Biochemist: How does a nanobody grip a surface that mixes exposed phenylalanines with acidic side chains? The target is a PRC-barrel domain-containing protein from a Planctomycetia bacterium.

Target: MTFVLRYTTGEDVQLYDVIKTGNGNIGVIEKLLAPGSIDAEAFFVFDAGGVLIQENWDGKPGYLVMEADDIPEWEDTSFIRRGTARDLLPRS

Starting nanobody: QVQLVESGGGSVQAGGSLRLSCAASGVTSSIDATGWFRQAPGKQREFVAAIKLRDGRTYYADSVKGRFTITRDNAKNTMYLQMDSLKPEDTAVYYCNALVRLPGGGRELYWGQGTQVTVSS

This is the structural model for those sequences.
Amino acid sequence: MTFVLRYTTGEDVQLYDVIKTGNGNIGVIEKLLAPGSIDAEAFFVFDAGGVLIQENWDGKPGYLVMEADDIPEWEDTSFIRRGTARDLLPRS
Amino acid sequence: QVQLVESGGGSVQAGGSLRLSCAASGVTSSIDATGWFRQAPGKQREFVAAIKLRDGRTYYADSVKGRFTITRDNAKNTMYLQMDSLKPEDTAVYYCNALVRLPGGGRELYWGQGTQVTVSS
Repeated sequence: MTFVLRYTTGEDVQLYDVIKTGNGNIGVIEKLLAPGSIDAEAFFVFDAGGVLIQENWDGKPGYLVMEADDIPEWEDTSFIRRGTARDLLPRS
Repeated sequence: QVQLVESGGGSVQAGGSLRLSCAASGVTSSIDATGWFRQAPGKQREFVAAIKLRDGRTYYADSVKGRFTITRDNAKNTMYLQMDSLKPEDTAVYYCNALVRLPGGGRELYWGQGTQVTVSS
């Protein structure tokens, strides 16, 4: 079964996408947590899958884990643009 | 600073039981979820069991279902893994992990240092 996650505006969620999170912060998709994968298990999203988002907290990184099926969280998320690994802040 | 400390590892005969503990310290907000992974020599780390704290839902790898039970003492930020009917295949270093909510709303994944479980036939 192919895992495809989409923003409410219809774009496929991709690694390094630049987004506005429900917290009102700029975030970057740091990791795709494919359903049933080791990463999904480590981040406790299991069969749902999800994403790890690095937020920019005034120049410092903060992290969110969003489950793929958490509809209210995705409704509060806005796609801004495609990005690259250069959009990530260094880890603290 | 958040730390996870495992205890309860040791050696037992096949068919025996062990109870692992994972104590979390330095948590200033809350823990979203906590669980256990294990790693045998020469193998990749694999999922064993987890509990999500908001709804209490538990998850188990197929290889341990019916033999292992994960529980949590909410008052002490301590998680337990009861391991019954142990098999030599359960021999591994067992690691607890936790997804911890930090001040300001961010999440961070923490791992313990590991505790050895050895099951002799």

Structural biologist: It has to cover the rings while accommodating the charges. The structures and outcomes here are computed predictions that no measurement has confirmed. Numbering runs sequentially along each chain, without an antibody scheme.

Initially, the binder's Ala33, Ala50, Lys52, Asn97 and Leu99 gather around the target's Phe44, while its Phe47 and Tyr59 meet target Phe46. This is our working design.

Biochemist: What happens with Y59V, N97S, G105A and L109N?

Structural biologist: A large predicted loss, with no reliable binding pose. CDR2's Tyr59 lay against target Phe46, while CDR3's Asn97 and Leu109 engaged target Ala42, and Gly105 made little contact. Smaller or more polar replacements may weaken that coverage, but no single edit can be blamed.

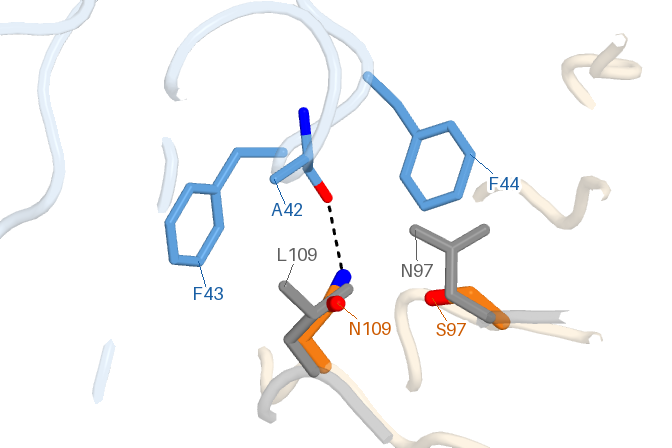
L109N and N97S near target Ala42, Phe43 and Phe44, with old side chains gray, new ones orange and target residues blue. The close-ups each come from a single predicted structure, whose polar contacts are dashed; the discussion ignores those that don't recur across predictions.

Biochemist: And T34Y, Y59F and G104M?

Structural biologist: They underperform badly in silico, leaving the placement uncertain. Phenylalanine keeps the ring that met target Phe46. Thr34 in CDR1 and Gly104 in CDR3 only grazed the target, so their old contacts don't explain the result.

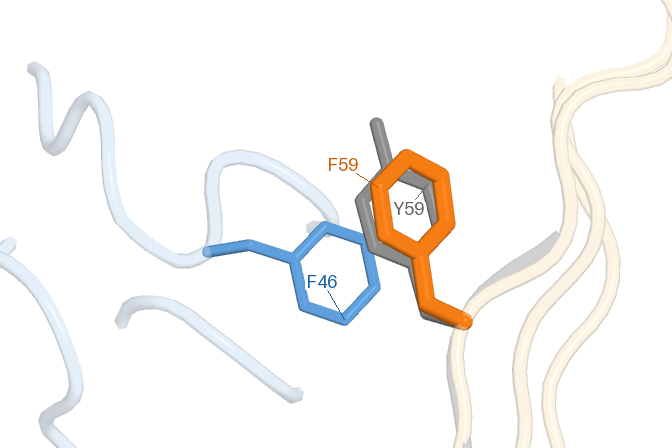
Y59F beside target Phe46, overlaid on the earlier pose.

Biochemist: What about T34N, K52Q and N97L?

Structural biologist: The prediction is essentially unchanged, so the working design stays. Asn34 remains marginal. In a shifted pose, CDR2's Gln52 touches target Phe46 but lacks lysine's salt bridge to Glu67 and its contacts with Phe44. Leu97 keeps touching target Phe44, though its side chain cannot hydrogen-bond to Ala42. New contacts, including binder Arg107 against target Glu67, may compensate.

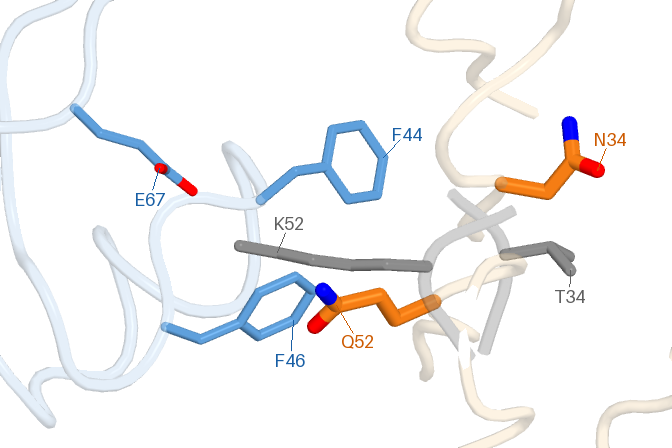
K52Q and T34N with target Phe44, Phe46 and Glu67.

Biochemist: How do G35W, L99I and E108W fare?

Structural biologist: They are expected to hurt greatly, and no dependable pose emerges. CDR1's Gly35 skimmed target Phe44, while in CDR3 Leu99 touched target Phe44 and Val65, and Glu108 paired with target Arg91. Added bulk or the lost charge could be responsible.

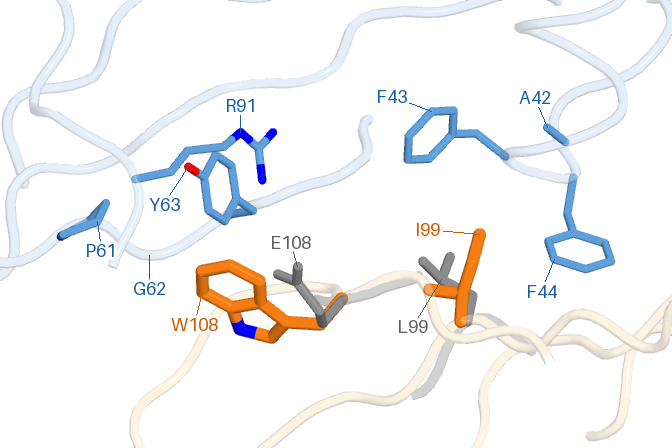
E108W and L99I overlaid on the earlier pose, near target Phe44, Tyr63 and Arg91.

Biochemist: And Y59F, N97T, L99W and L109I together?

Structural biologist: This variant underperforms severely in silico, without a settled pose. All four original residues contacted the target's stretch from Ala42 to Phe46. The replacements are largely hydrophobic, so shape may be the difficulty, though the edits can't be separated.

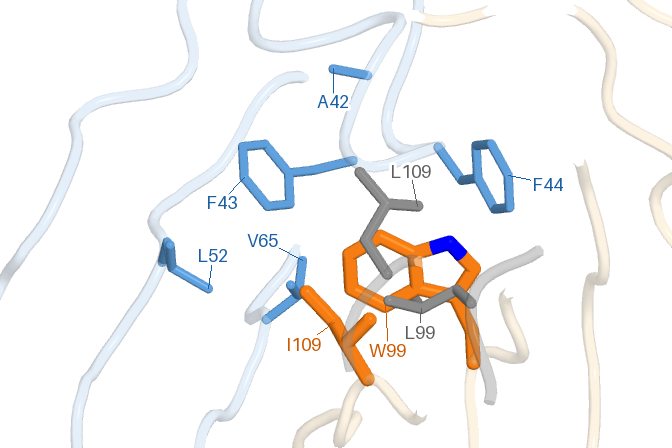
L99W and L109I near target Ala42, Phe43, Phe44 and Val65.

Biochemist: What do A33T, G105R and R107S do?

Structural biologist: They bring a large predicted gain and become part of the working design. CDR1's Thr33 keeps alanine's contact with target Phe44. In CDR3, Arg105 reaches target Gly22 and Asn23 and forms a salt bridge with Glu55, where glycine offered little. Position 107 switches its backbone hydrogen bonding from target Tyr63 to Val65.

The pose shifts, bringing framework Phe37 and Phe47 onto target Phe44. That aromatic enclosure may outweigh losing binder Asn97's hydrogen bond, but the edits share the credit. The binder's Asp32 also ends up near target Glu67.

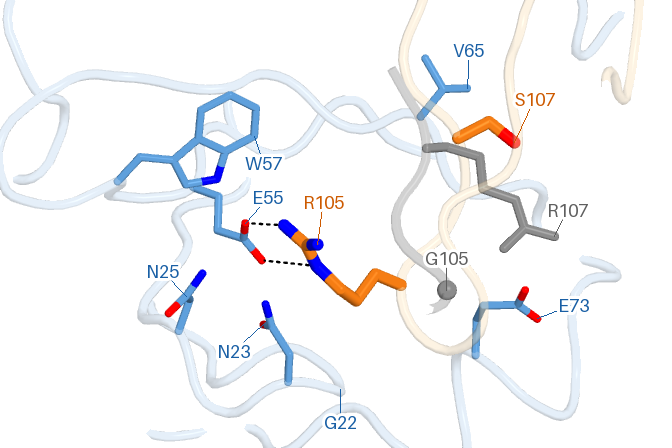
G105R and R107S near target Gly22, Asn23, Glu55 and Val65, with the old binder overlaid on the new pose.

Biochemist: What about D32K alone?

Structural biologist: It outperforms the working design in silico and is kept. This CDR1 position held a negative charge beside target Glu67, whereas lysine forms salt bridges with both Glu67 and Asp70. Turning repulsion into attraction probably explains the gain, even though binder Lys52 loses its hydrogen bond to target Phe44 and binder Arg101 lets go of Asp70.

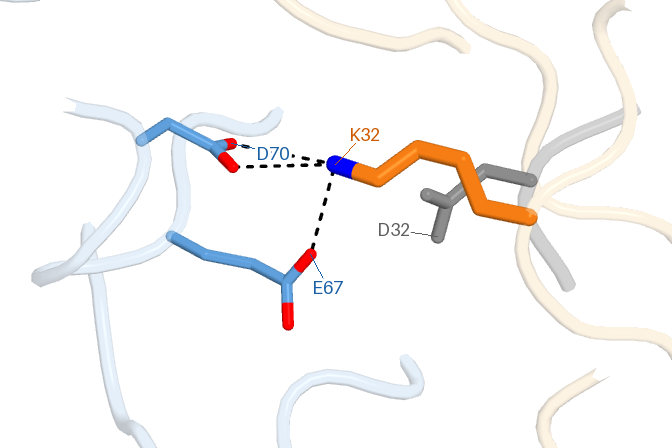
D32K with target Glu67 and Asp70.

Biochemist: How about G35R, A50P and L102R?

Structural biologist: A heavy predicted loss, with no trustworthy placement. CDR2's Ala50 sat against target Phe44 and Phe46, and proline could distort its backbone. Gly35 and CDR3's Leu102 hardly reached the target. Adding positive charge evidently doesn't guarantee a gain.

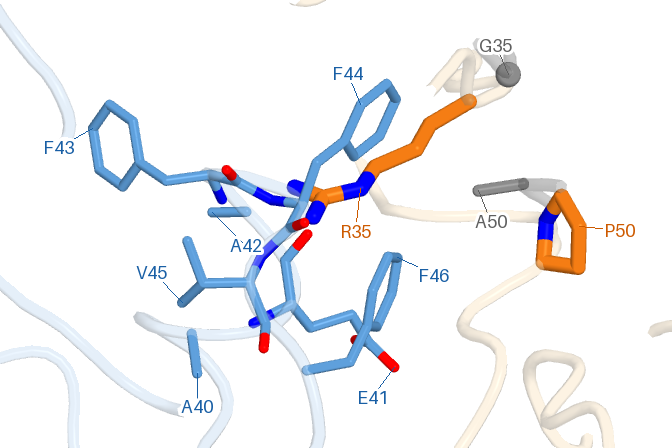
A50P and G35R overlaid on the earlier pose, near target Phe44 and Phe46.

Biochemist: And Y59I, R101T and G106I?

Structural biologist: These are expected to hurt substantially, and the pose is unresolved. They remove the ring facing target Phe46 and CDR3's salt bridge to target Glu73, while enlarging a glycine close to target Val65. Any of these could matter.

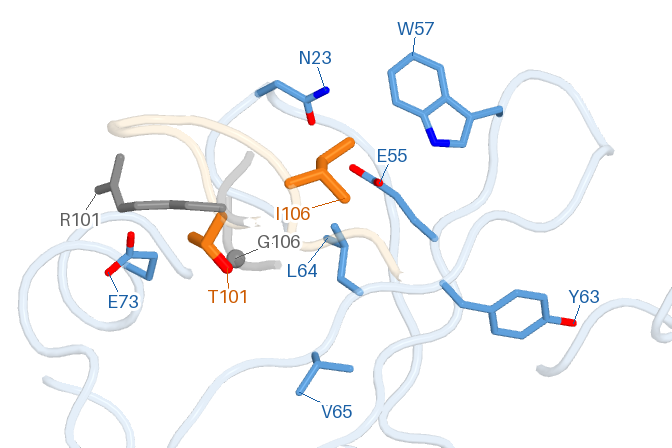
G106I and R101T overlaid on the earlier pose, near target Val65 and Glu73.

Biochemist: What comes of L53I, R105V, E108Q and L109H?

Structural biologist: The set is expected to help, and all four carry forward. CDR2's position 53 has no consistent target contact either way. Val105 gives up arginine's contacts with target Glu55 and Trp57 but fits against Gly22, Asn23 and Leu64. Gln108 rests on target Leu64, where glutamate merely brushed Tyr63. His109 keeps leucine's contact with target Phe44, adds Phe43 and hydrogen-bonds to its backbone. The backbone of binder Gly104 also bonds to target Glu73. A closer CDR3 fit plausibly repays the lost salt bridge, though no edit is isolated.

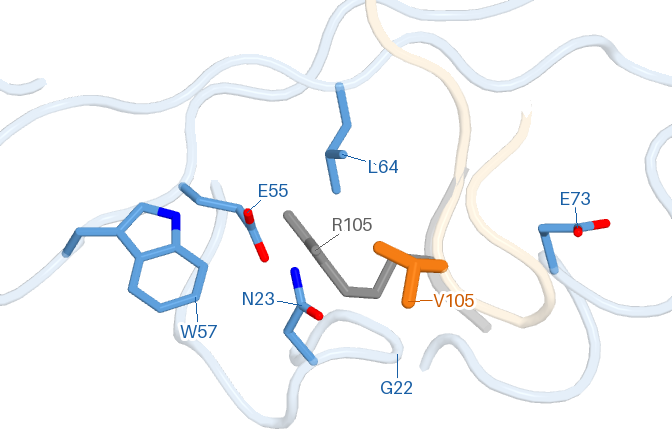
R105V with target Gly22, Asn23, Glu55, Trp57 and Leu64.

Biochemist: What about N97W, G106I and Q108M?

Structural biologist: They underperform by a wide margin in silico, and the model cannot place the binder reliably. Asn97 touched target Phe44, Gln108 touched Leu64, and Gly106 lay near Val65. Tryptophan or isoleucine may crowd CDR3, but neither is tested alone.

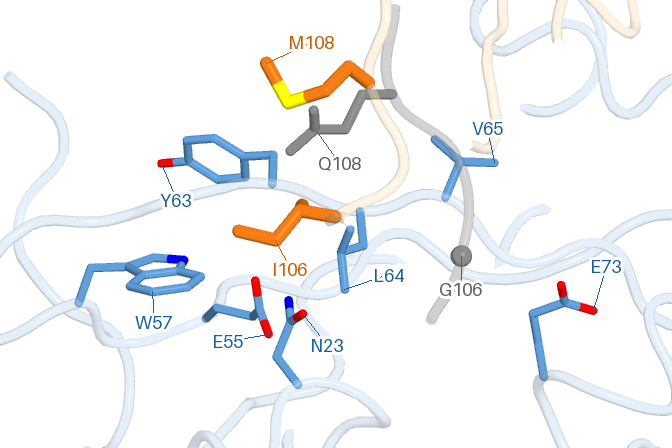
G106I and Q108M overlaid on the earlier pose, near target Leu64 and Val65.

Biochemist: And G35T by itself?

Structural biologist: The predicted loss is large, with no clear pose. Glycine only skims target Phe44, yet having no side chain may be its contribution, leaving space for that ring.

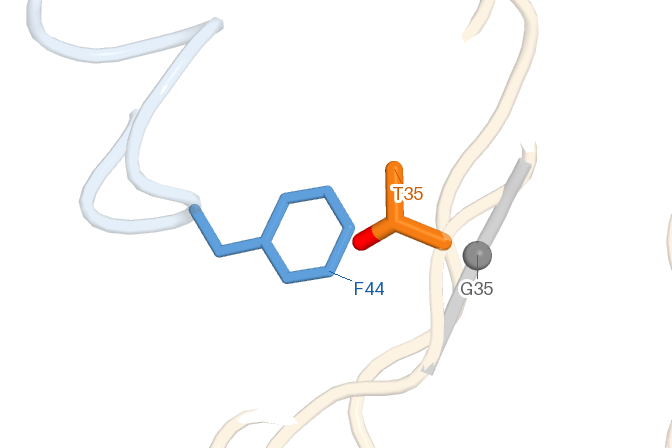
G35T beside target Phe44, overlaid on the earlier pose.

Biochemist: How does G35Q compare?

Structural biologist: It too is expected to hurt greatly and gives no credible pose. Flexible glutamine does no better than branched threonine, which suggests too little room beside target Phe44. That also fits the earlier tryptophan and arginine variants.

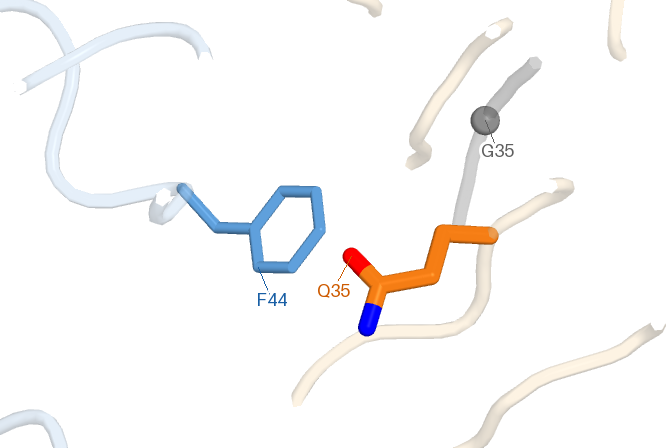
G35Q beside target Phe44.

Biochemist: What does Y59D do?

Structural biologist: It falls far below the working design in silico, with its placement in doubt. Aspartate replaces the ring against target Phe46 with a negative charge near Glu41 and Asp47, both plausible penalties. Ring loss can't explain the earlier Y59F variants, but those carried other edits.

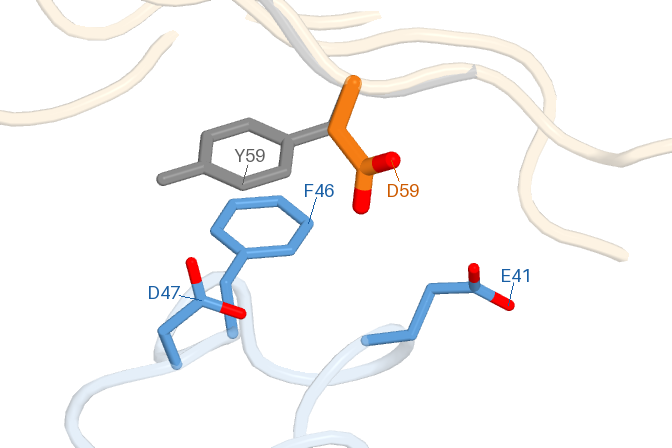
Y59D overlaid on the earlier pose, with target Glu41, Phe46 and Asp47.

Biochemist: And L99Y, P103V and H109N?

Structural biologist: Another steep predicted loss, without a convincing pose. Tyrosine may be too large where Leu99 met target Phe44 and Val65, and asparagine lacks the ring His109 set against target Phe43. Pro103 scarcely contacted target Glu73 but may shape CDR3. The cause stays open.

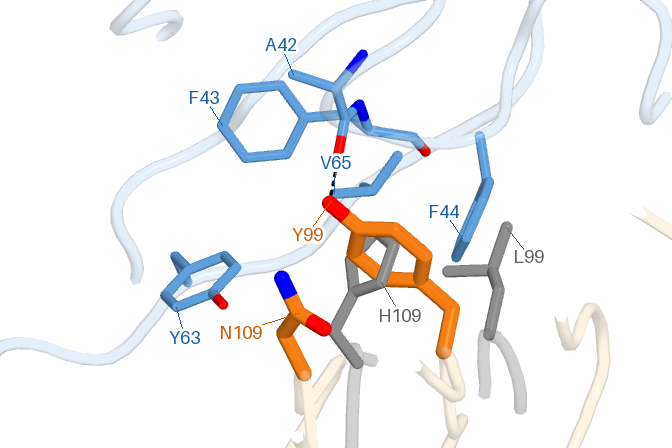
L99Y and H109N near target Phe43, Phe44 and Val65.

Biochemist: What about G104K?

Structural biologist: It is neutral in silico and isn't kept. The hydrogen bond to target Glu73 survives, as it uses the binder's backbone. Lysine also touches target Asp76, but without a salt bridge, which may be why it adds nothing evident.

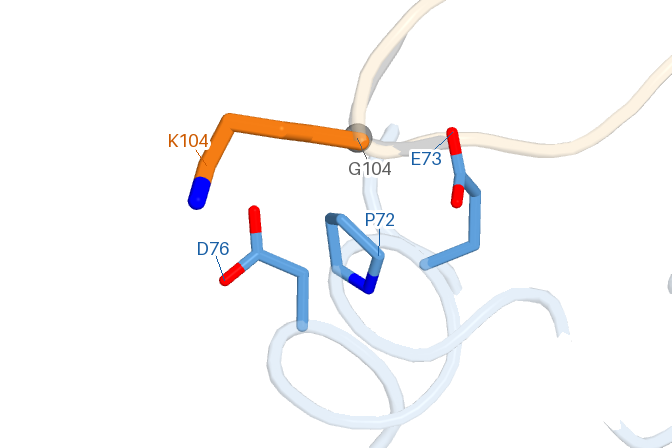
G104K with target Pro72, Glu73 and Asp76.

Biochemist: Which design comes out best?

Structural biologist: The one carrying D32K, A33T, L53I, G105V, R107S, E108Q and L109H. It far outperforms the start in silico, with a confidently predicted interface.

Final nanobody: QVQLVESGGGSVQAGGSLRLSCAASGVTSSIKTTGWFRQAPGKQREFVAAIKIRDGRTYYADSVKGRFTITRDNAKNTMYLQMDSLKPEDTAVYYCNALVRLPGVGSQHYWGQGTQVTVSS

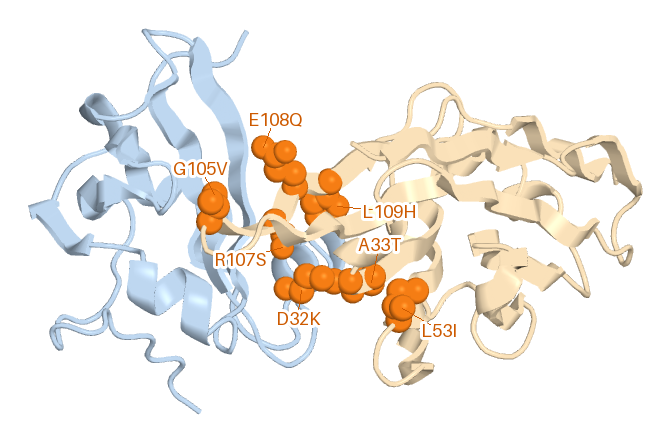
The final complex, with the target pale blue, the binder pale orange and side chains that differ from the start as orange spheres.

Biochemist: So what does this target want from a binder?

Structural biologist: The predictions favor enclosing target Phe44 and Phe46 with a mix of aromatic and compact side chains: the binder's Phe37, Phe47 and Tyr59, with Thr33, Ala50, Asn97 and Leu99, and glycine at 35 apparently leaving room.

Around that core they favor positive charges facing the target's acids: binder Lys32 at Glu67 and Asp70, Lys52 at Glu67, Arg57 at Asp47, and Arg101 at Glu73. Only Lys32's benefit is isolated. CDR3 adds uncharged Val105 and Gln108 against target Leu64, backbone pairing from Ser107 to target Val65, and His109's ring and hydrogen bond at target Phe43.

They most clearly disfavor enlarging binder position 35 or placing an acid at 32 or 59. Bulky replacements at 99 and 106 also look risky, although those are seen only alongside other edits.